Researcher: How does a small helical protein grip a surface made mostly of greasy, flexible side chains, with few polar groups to fix its position? That is the problem at this site on an IscR-family DNA-binding transcriptional regulator from Eubacterium.

The target sequence is: MTGEFIVAVHSLVYLKHHDYKVSSEELADNVCTNPARIRKVMGKLCKAKLVVGHAGVVGGYELADPSGEITLLSIFDAVGSHVIKQPWRSGDVDKDCQISSGIAAVMDKMFEGMDQECRQYLAKITISMVENQLFEATNNQ

The starting minibinder is: SWLDKLEEGMESLNEAADNLFDAAEKLSSGSGSSSKDVEKAMKNFEKKAKAFLKILREDFEDS

Folding the sequences together gives this model.
């Protein structure tokens, strides 16, 4: 989860900044990962209608709405629904998950509380804001 | 960069969550973990959670 979210944010900022169809190979080079991982993440972003993929020799990925704003929360939801992956092993926690129901209930409360606070901040941050922070901090042009 | 800080914060938070899960699992299975080990792991998770939230807030509070 954590890795996919960060890869997704990096990739969408890159797509936003370059404003052309970008291959999985180019995204992988920029994000420092492999193209298969990029395609997996882009598949989730396509399903969420944040990205459009184009087949063919001059294919690639681009933002579904280049004029729109994409929040980090929408990216977070597209690649997963929680800051901490796997808290819902508690979905049916009657001792079968190797954690007692009392401990699991406390852990679920902690994770849900953390998730709710994170979501409030992620909803206020857009990829445009992240792009501006990155390029204003390193702007030498 | 802010994304580097965010990634490091998320990695630390998930490591803390994994450690908490491991402690809780060992306690439940009788593998030598104690309730105090679980409580210590919970406090560490809360510490990492606060640090992660600060990263989200710090860079965009005045933007």
């Amino acid at each position: 989860m954590t890795g996919e979210f960060i890869v997704a944010v990096h990739s969408l900022v890159y797509l936003k900044h370059h404003d052309y169809k970008v291959s999985s190979e180019e995204l992988a080079d920029n994000v420092c990962t492999n193209p298969a991982r990029i395609r997996k993440v882009m598949g989730k972003l396509c399903k969420a209608k944040l990205v459009v993929g184009h087949a063919g020799v001059v294919g690639g990925y681009e933002l579904a709405d280049p004029s729109g704003e994409i929040t980090l929360l929408s990216i977070f939801d597209a690649v997963g629904s929680h800051v901490i992956k796997q808290p819902w092993r508690s979905g049916d926690v009657d001792k079968d998950c190797q954690i007692s129901s009392g401990i699991a209930a406390v852990m679920d409360k902690m994770f849900e509380g953390m998730d709710q606070e994170c979501r409030q901040y992620l909803a206020k941050i857009t990829i445009s804001m992240v792009e501006n922070q990155l390029f204003e901090a390193t702007n030498n042009q | 960069s802010w994304l580097d800080k965010l990634e490091e914060g998320m990695e630390s938070l998930n490591e803390a969550a994994d450690n908490l899960f491991d402690a809780a699992e060992k306690l439940s299975s009788g593998s030598g973990s104690s309730s105090k080990d679980v409580e210590k792991a919970m406090k560490n998770f809360e510490k990492k959670a606060k640090a992660f939230l600060k990263i989200l807030r710090e860079d965009f509070e005045d933007s």

Modeller: The binder lays two helices across the site. Its first helix runs from target I6 and H10 to the loop carrying I99 and S100, while its second follows target M110, M114, C118 and Y121. All structures and binding effects discussed here are computed predictions, not measurements.

Researcher: Each trial mutates the binder and is compared with the working design, the best so far. The first combines A49L and R57M in the second helix. A49 rests on target M114, and R57 lies against target Y121 and hydrogen-bonds to it.

Modeller: The pair is predicted to be severely damaging, and the starting design stays. No reliable bound structure emerges. Leucine may crowd M114, and methionine cannot replace arginine's hydrogen bond, but either mutation could be responsible.

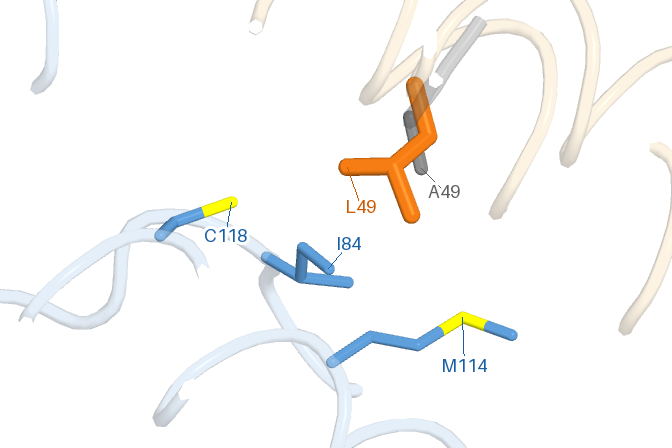
Binder A49L near target I84, M114 and C118, with the old side chain gray, the new one orange and target residues blue. Each close-up shows one of several predicted models, with close polar atoms joined by dashes; the discussion ignores those that don't recur across predictions.

Researcher: What about A49G with D59L? A49 again starts against target M114, and D59 makes a backbone hydrogen bond with target Q133.

Modeller: This is predicted to bind better and becomes the working design. G49 only grazes M114, which binder F45 now reaches, and L59 packs against target I125 and Q133, although binder S63 loses its hydrogen bond to Q133. Glycine may let the helix settle differently, while leucine offers I125 a nonpolar partner. This trial cannot divide the credit.

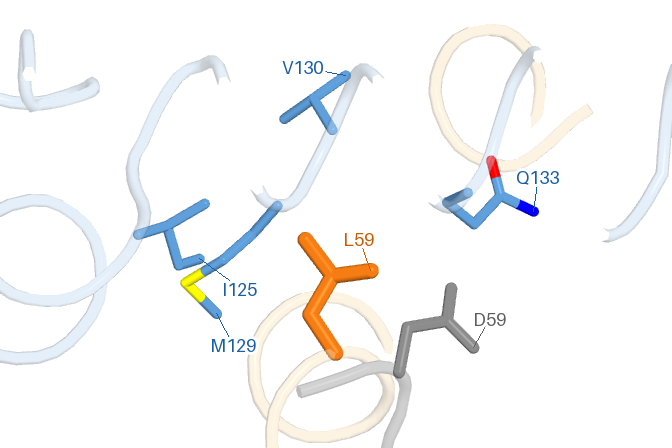
Binder D59L with target I125, M129, V130 and Q133.

Researcher: In the first helix, W2 contacts target L72, I125 and V130, and N14 now hydrogen-bonds to the target backbone at V83 and K85. How do W2M and N14Q fare?

Modeller: Together they are expected to enhance affinity, and both are carried forward. M2 keeps only V130, Q14 just brushes V83 and I84, and binder S63 gains target M129. Both mutated positions touch less than before, so the contacts do not explain the gain.

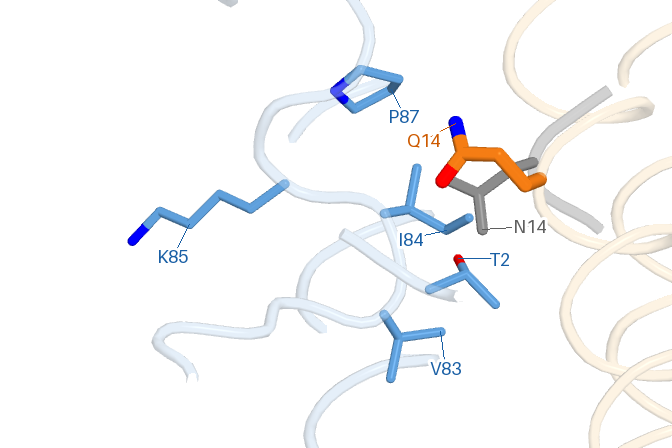
Binder N14Q beside target T2, V83, I84 and K85.

Researcher: Take F21R with S28A. F21 sits against target W88, I99 and M107, while S28 touches target I99 and hydrogen-bonds to the backbone of S100.

Modeller: The pair is predicted to be tolerated, with no clear gain, so the working design is unchanged. R21 retains W88, and A28 loses the hydrogen bond. Binder E11, A24 and E25 pick up target T2, M107 and W88, respectively. Those additions may compensate, and arginine's long, flat-ended side chain can suit a tryptophan neighbor.

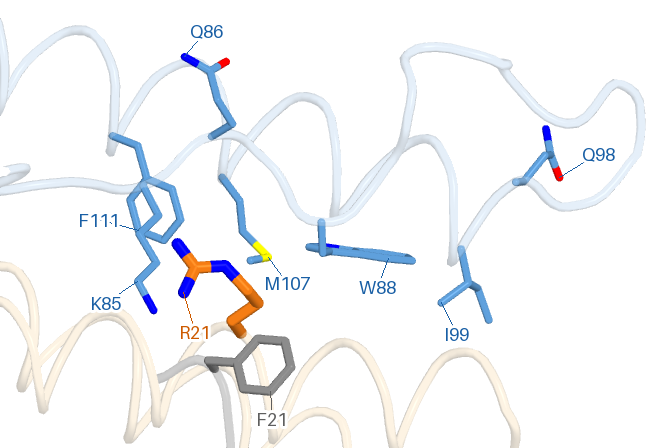
Binder F21R with target W88, I99 and M107.

Researcher: And L3N with L53H? L3 touches target H10, and L53 lies among target M114, E117, C118 and Y121.

Modeller: The calculation strongly disfavors this combination and finds no convincing pose. Both mutations make a leucine polar. Burying histidine in the largely nonpolar surroundings of position 53 could be costly, though asparagine may contribute too.

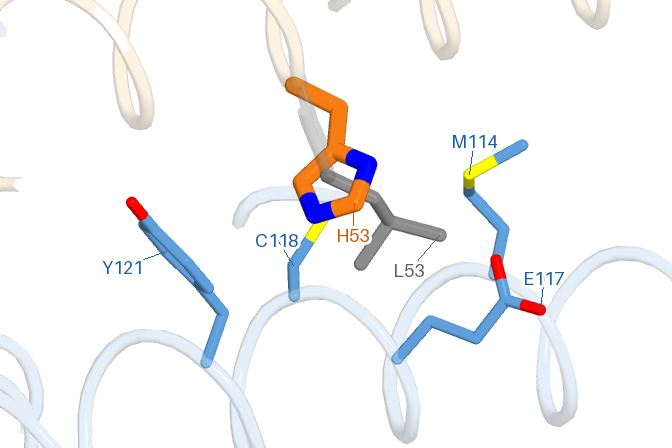
Binder L53H among target M114, E117, C118 and Y121.

Researcher: What does L3F do alone, starting from that same contact with target H10?

Modeller: It is predicted to bind more tightly, and F3 joins the working design. The ring keeps H10 and also reaches target I6, V9 and L134. It probably fills a hydrophobic recess that leucine left partly empty.

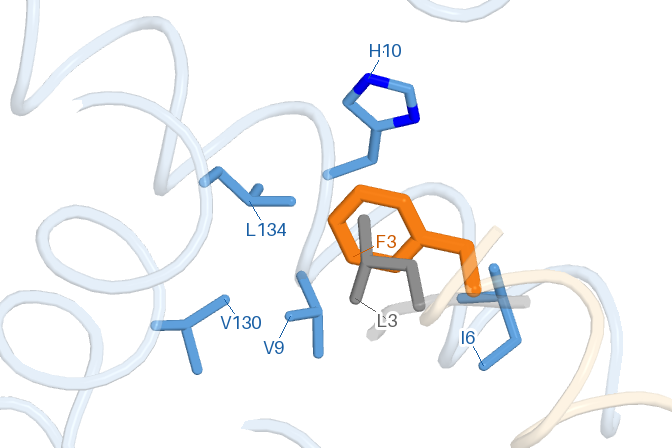
Binder L3F with target I6, V9, H10 and L134.

Researcher: Consider S28A with G49A. S28 has its contact with target I99 and its bond to the S100 backbone, and G49 scarcely meets target M114.

Modeller: These are expected to reduce affinity sharply. A28 keeps I99 without the hydrogen bond, A49 packs on M114, and binder L13 and A17 gain target contacts. Since S28A appeared in a tolerated pair earlier, suspicion falls on position 49, without proof from this pair.

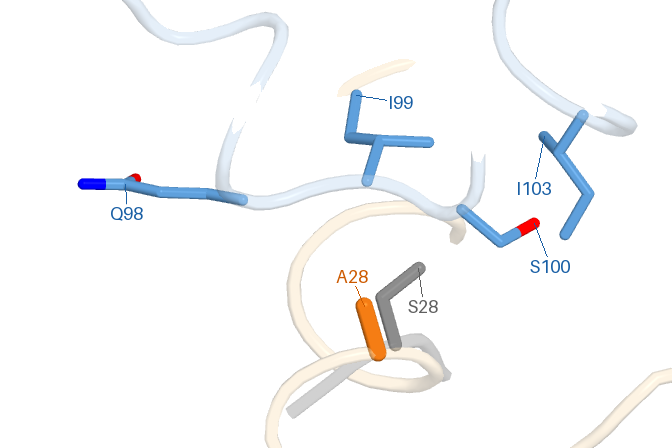
Binder S28A beside target Q98, I99, S100 and I103.

Researcher: L56 packs against target C118 and Y121. What happens with L56Y?

Modeller: That mutation is predicted to be highly damaging, leaving no trustworthy model of the complex. The likely difficulty is fitting a larger, rigid ring and its hydroxyl into a space that suits leucine.

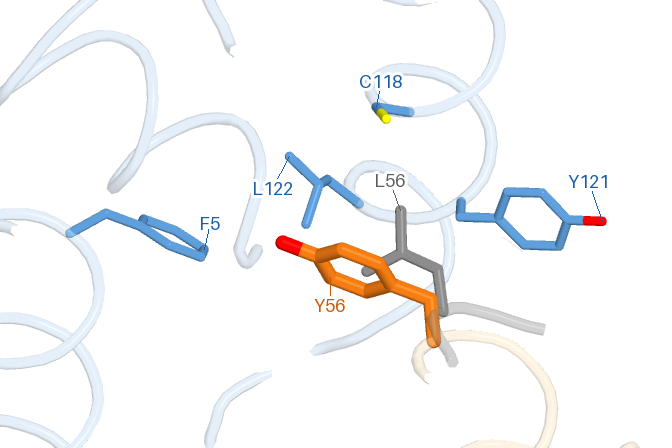
Binder L56Y with target F5, C118, Y121 and L122.

Researcher: How about Q14F and F45L? In the working design, Q14 lies against target K85 and hydrogen-bonds to its backbone. F45 contacts target I84, M110, F111 and M114.

Modeller: This variant is predicted to bind far worse, and its placement is uncertain. Phenylalanine at 14 cannot make the side-chain hydrogen bond, and leucine at 45 may underfill a broad hydrophobic patch. The two effects cannot be separated.

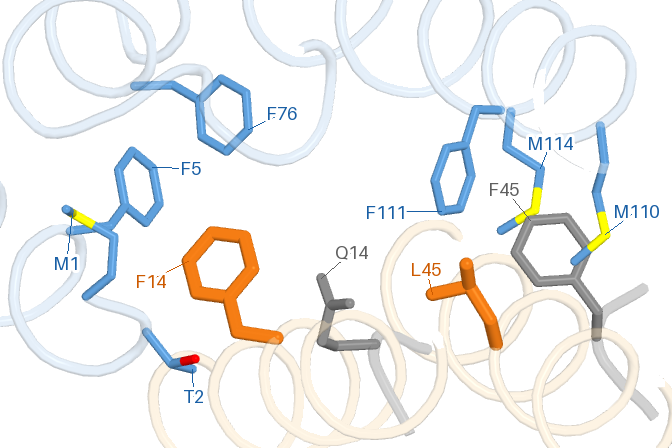
Binder F45L and Q14F with target T2, F5, M110, F111 and M114.

Researcher: L20 meets target M107, M110 and F111, whereas D62 hardly reaches target Q133. What of L20M with D62E?

Modeller: They are disfavored by the calculation, so neither is kept. M20 has the same partners, E62 remains marginal, and binder L13 gains target M114. The contacts offer no explanation, although ordering a flexible methionine could cost more than ordering leucine.

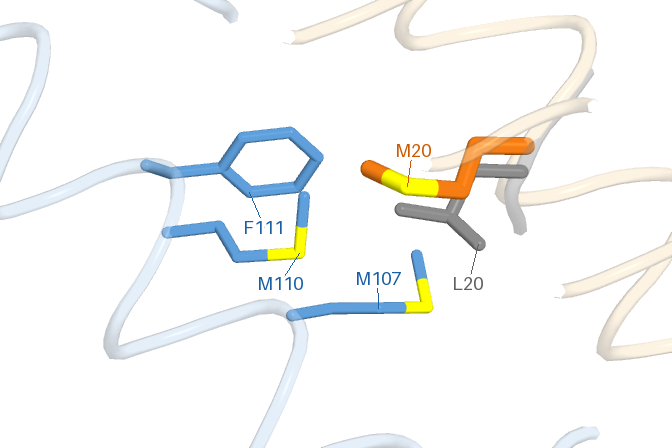
Binder L20M against target M107, M110 and F111.

Researcher: Suppose F21G removes the ring that touches target W88, I99 and M107.

Modeller: The binder is then predicted to bind much more weakly. G21 makes only glancing contact with those residues, and new contacts from binder L13 and A24 do not compensate. Given the tolerated arginine variant, the position seems to need enough side chain to reach W88. Glycine may also loosen the helix.

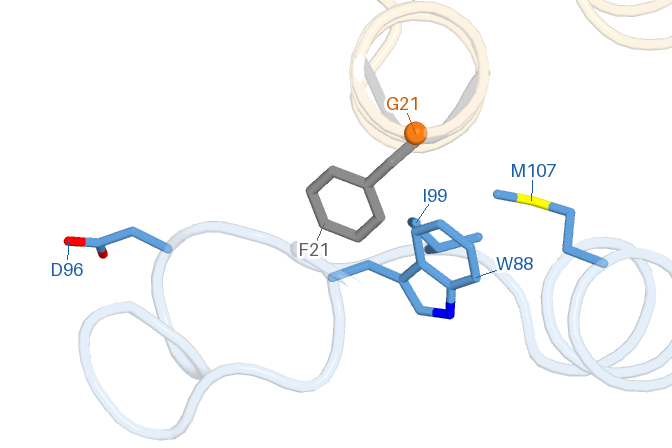
Binder F21G with target W88, I99 and M107.

Researcher: What about L6I and F45I? Binder L6 touches target I6, and F45 covers target I84, M110, F111 and M114.

Modeller: The pair is expected to reduce affinity greatly, and no dependable pose is found. Isoleucine is hydrophobic, but it branches next to the backbone, suits helices less than leucine and covers less than phenylalanine. Either site could suffer.

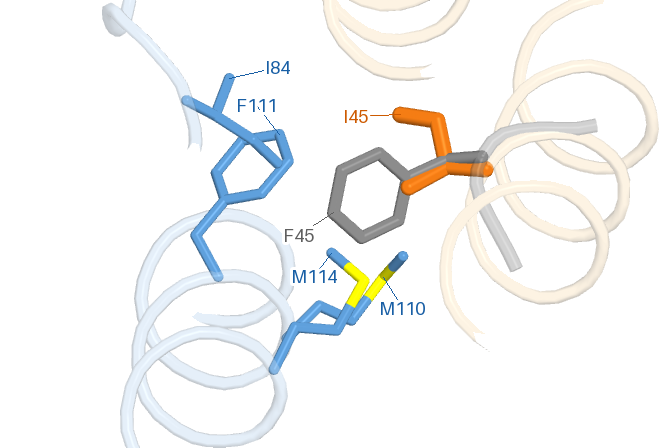
Binder F45I with target I84, M110, F111 and M114.

Researcher: Now F3K with D18E. F3 occupies the recess of target I6, V9, H10 and L134, and D18 only skims target W88.

Modeller: The calculation heavily disfavors them and cannot place the binder with confidence. A lysine charge in that mostly nonpolar recess seems the likelier cause, though the conservative mutation at 18 is not examined alone.

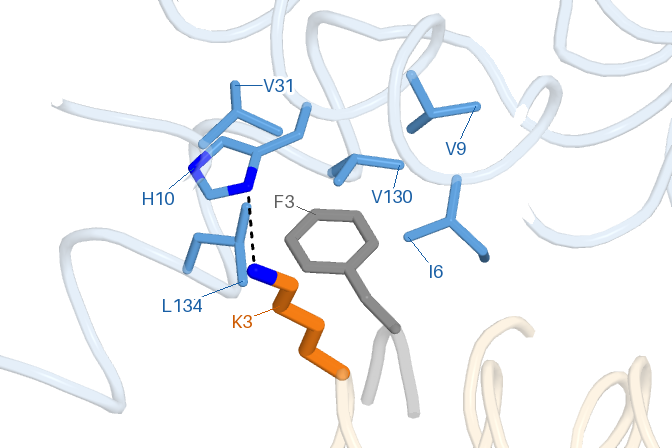
Binder F3K with target I6, V9, H10 and L134.

Researcher: A24 touches target I99, and E46 rests on target M110. How do A24D and E46D compare?

Modeller: They are predicted to bind more weakly. D24 meets target M107 instead, D46 almost loses M110, and binder F21 and S28 both lose I99. A carboxylate may disturb this hydrophobic corner, while the shorter side chain at 46 has less reach.

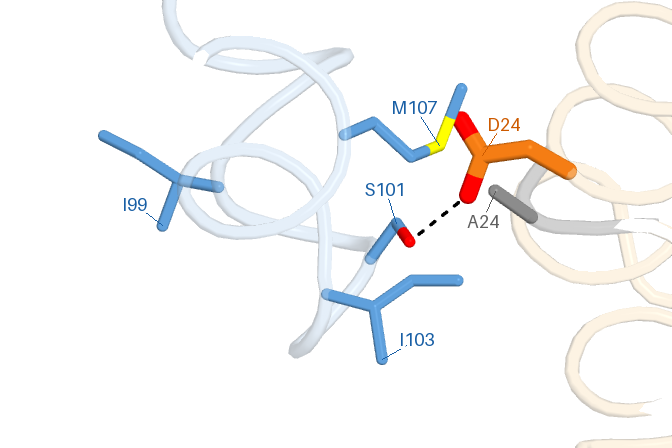
Binder A24D near target I99, I103 and M107.

Researcher: What if F3V replaces the ring against target I6, V9, H10 and L134?

Modeller: It is predicted to bind worse, and F3 stays. Valine keeps H10 and L134 but misses I6 and V9, and nearby binder M2 and L6 lose their target contacts. Along with the leucine result, this suggests that size matters here as well as hydrophobicity.

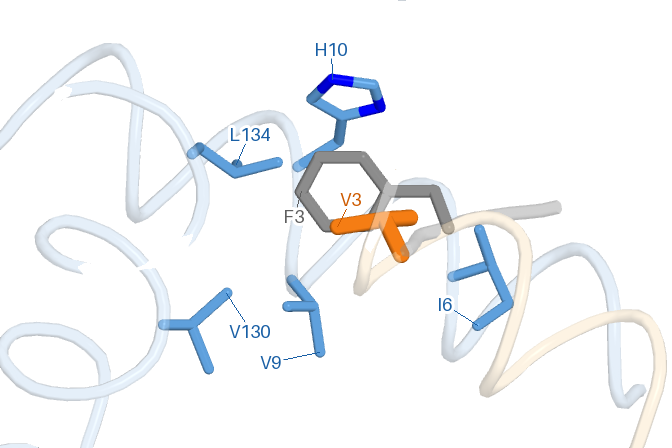
Binder F3V with target I6, V9, H10 and L134.

Researcher: L27 touches target I103. What is the effect of L27V?

Modeller: It is predicted to be tolerated, with essentially no change, and is not adopted. Valine barely reaches I103, so this contact at the edge of the site probably contributes little.

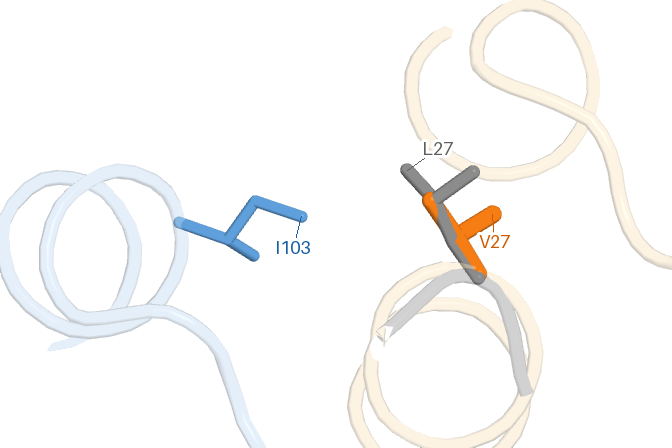
Binder L27V beside target I103.

Researcher: And L6F with A17L? Binder L6 lies on target I6, and A17 on target F111.

Modeller: These are predicted to be very damaging, with no credible bound arrangement. Both add bulk where the surfaces already meet, so crowding at either position is plausible.

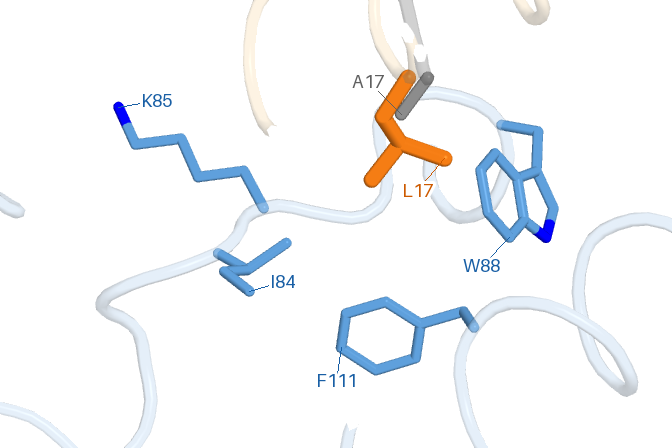
Binder A17L with target I84, K85, W88 and F111.

Researcher: Take F21M with F45K. F21 contacts target W88, I99 and M107, and F45 contacts target I84, M110, F111 and M114.

Modeller: A large reduction in affinity is expected, and the binder shifts position. M21 moves to target K85 and P87, K45 only grazes target M114 and D115, and binder Q14 loses its hydrogen bond. Lysine plausibly resists burial in the hydrophobic patch, though losing the ring at 21 may also matter.

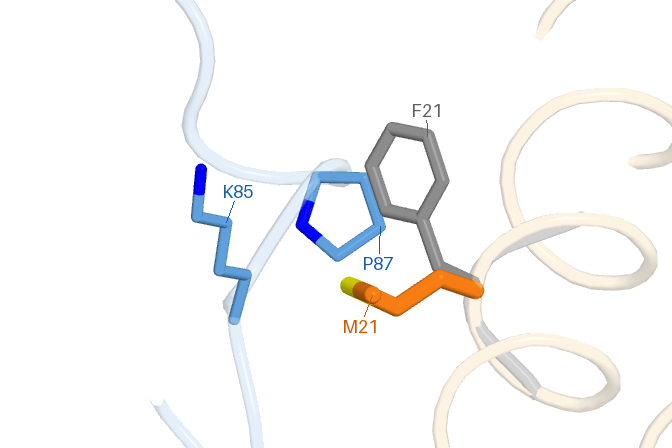
Binder F21M near target K85 and P87, with the old binder laid onto the new pose.

Researcher: What about G49A by itself, where glycine barely meets target M114?

Modeller: It is predicted to bind far more weakly, so glycine stays. A49 packs on M114, binder L13 gains target I84 and M114, and binder A17 gains I84. Added contacts do not explain a loss, but even a methyl group may hinder the best seating of the helix. That would fit every variant with alanine or leucine here.

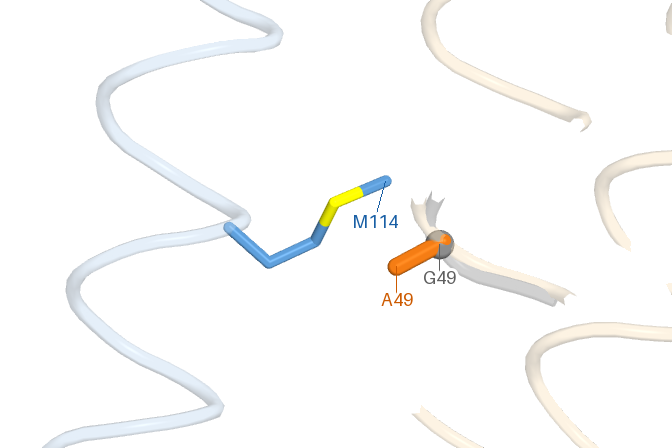
Binder G49A against target M114.

Researcher: Which design comes out best overall?

Modeller: The one carrying W2M, L3F, N14Q, A49G and D59L. It is predicted to bind far better than the start, with a confidently modelled interface.

Its sequence is: SMFDKLEEGMESLQEAADNLFDAAEKLSSGSGSSSKDVEKAMKNFEKKGKAFLKILRELFEDS

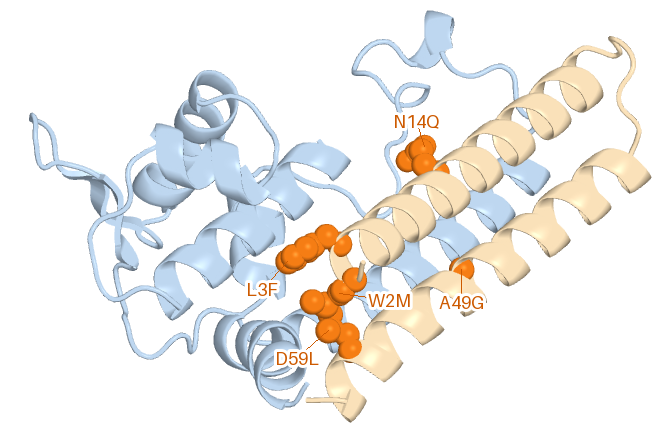
The whole final complex, with the target pale blue, the binder pale orange and side chains that differ from the start as orange spheres.

Researcher: So what does this target want from a binder?

Modeller: The predictions favor hydrophobic side chains sized to each spot. Single mutations give the clearest evidence: a large ring at binder position 3 against target I6, V9, H10 and L134, a substantial side chain at 21 reaching target W88, glycine at 49 over target M114, and leucine rather than tyrosine at 56 beside target C118 and Y121. Position 27 appears more forgiving.

Paired mutations suggest, less firmly, keeping binder L20, F45 and L53 along the target surface from M107 to Y121, with L6 beside target I6 and small residues at 17 and 24. At the margins, the favored design has L59 on target I125, and Q14 and S28 hydrogen-bonding to the target backbone at K85 and S100. The predictions argue against charge in the nonpolar patches, shrinking the rings at 3 and 21, and adding bulk where the helices already lie close to the target.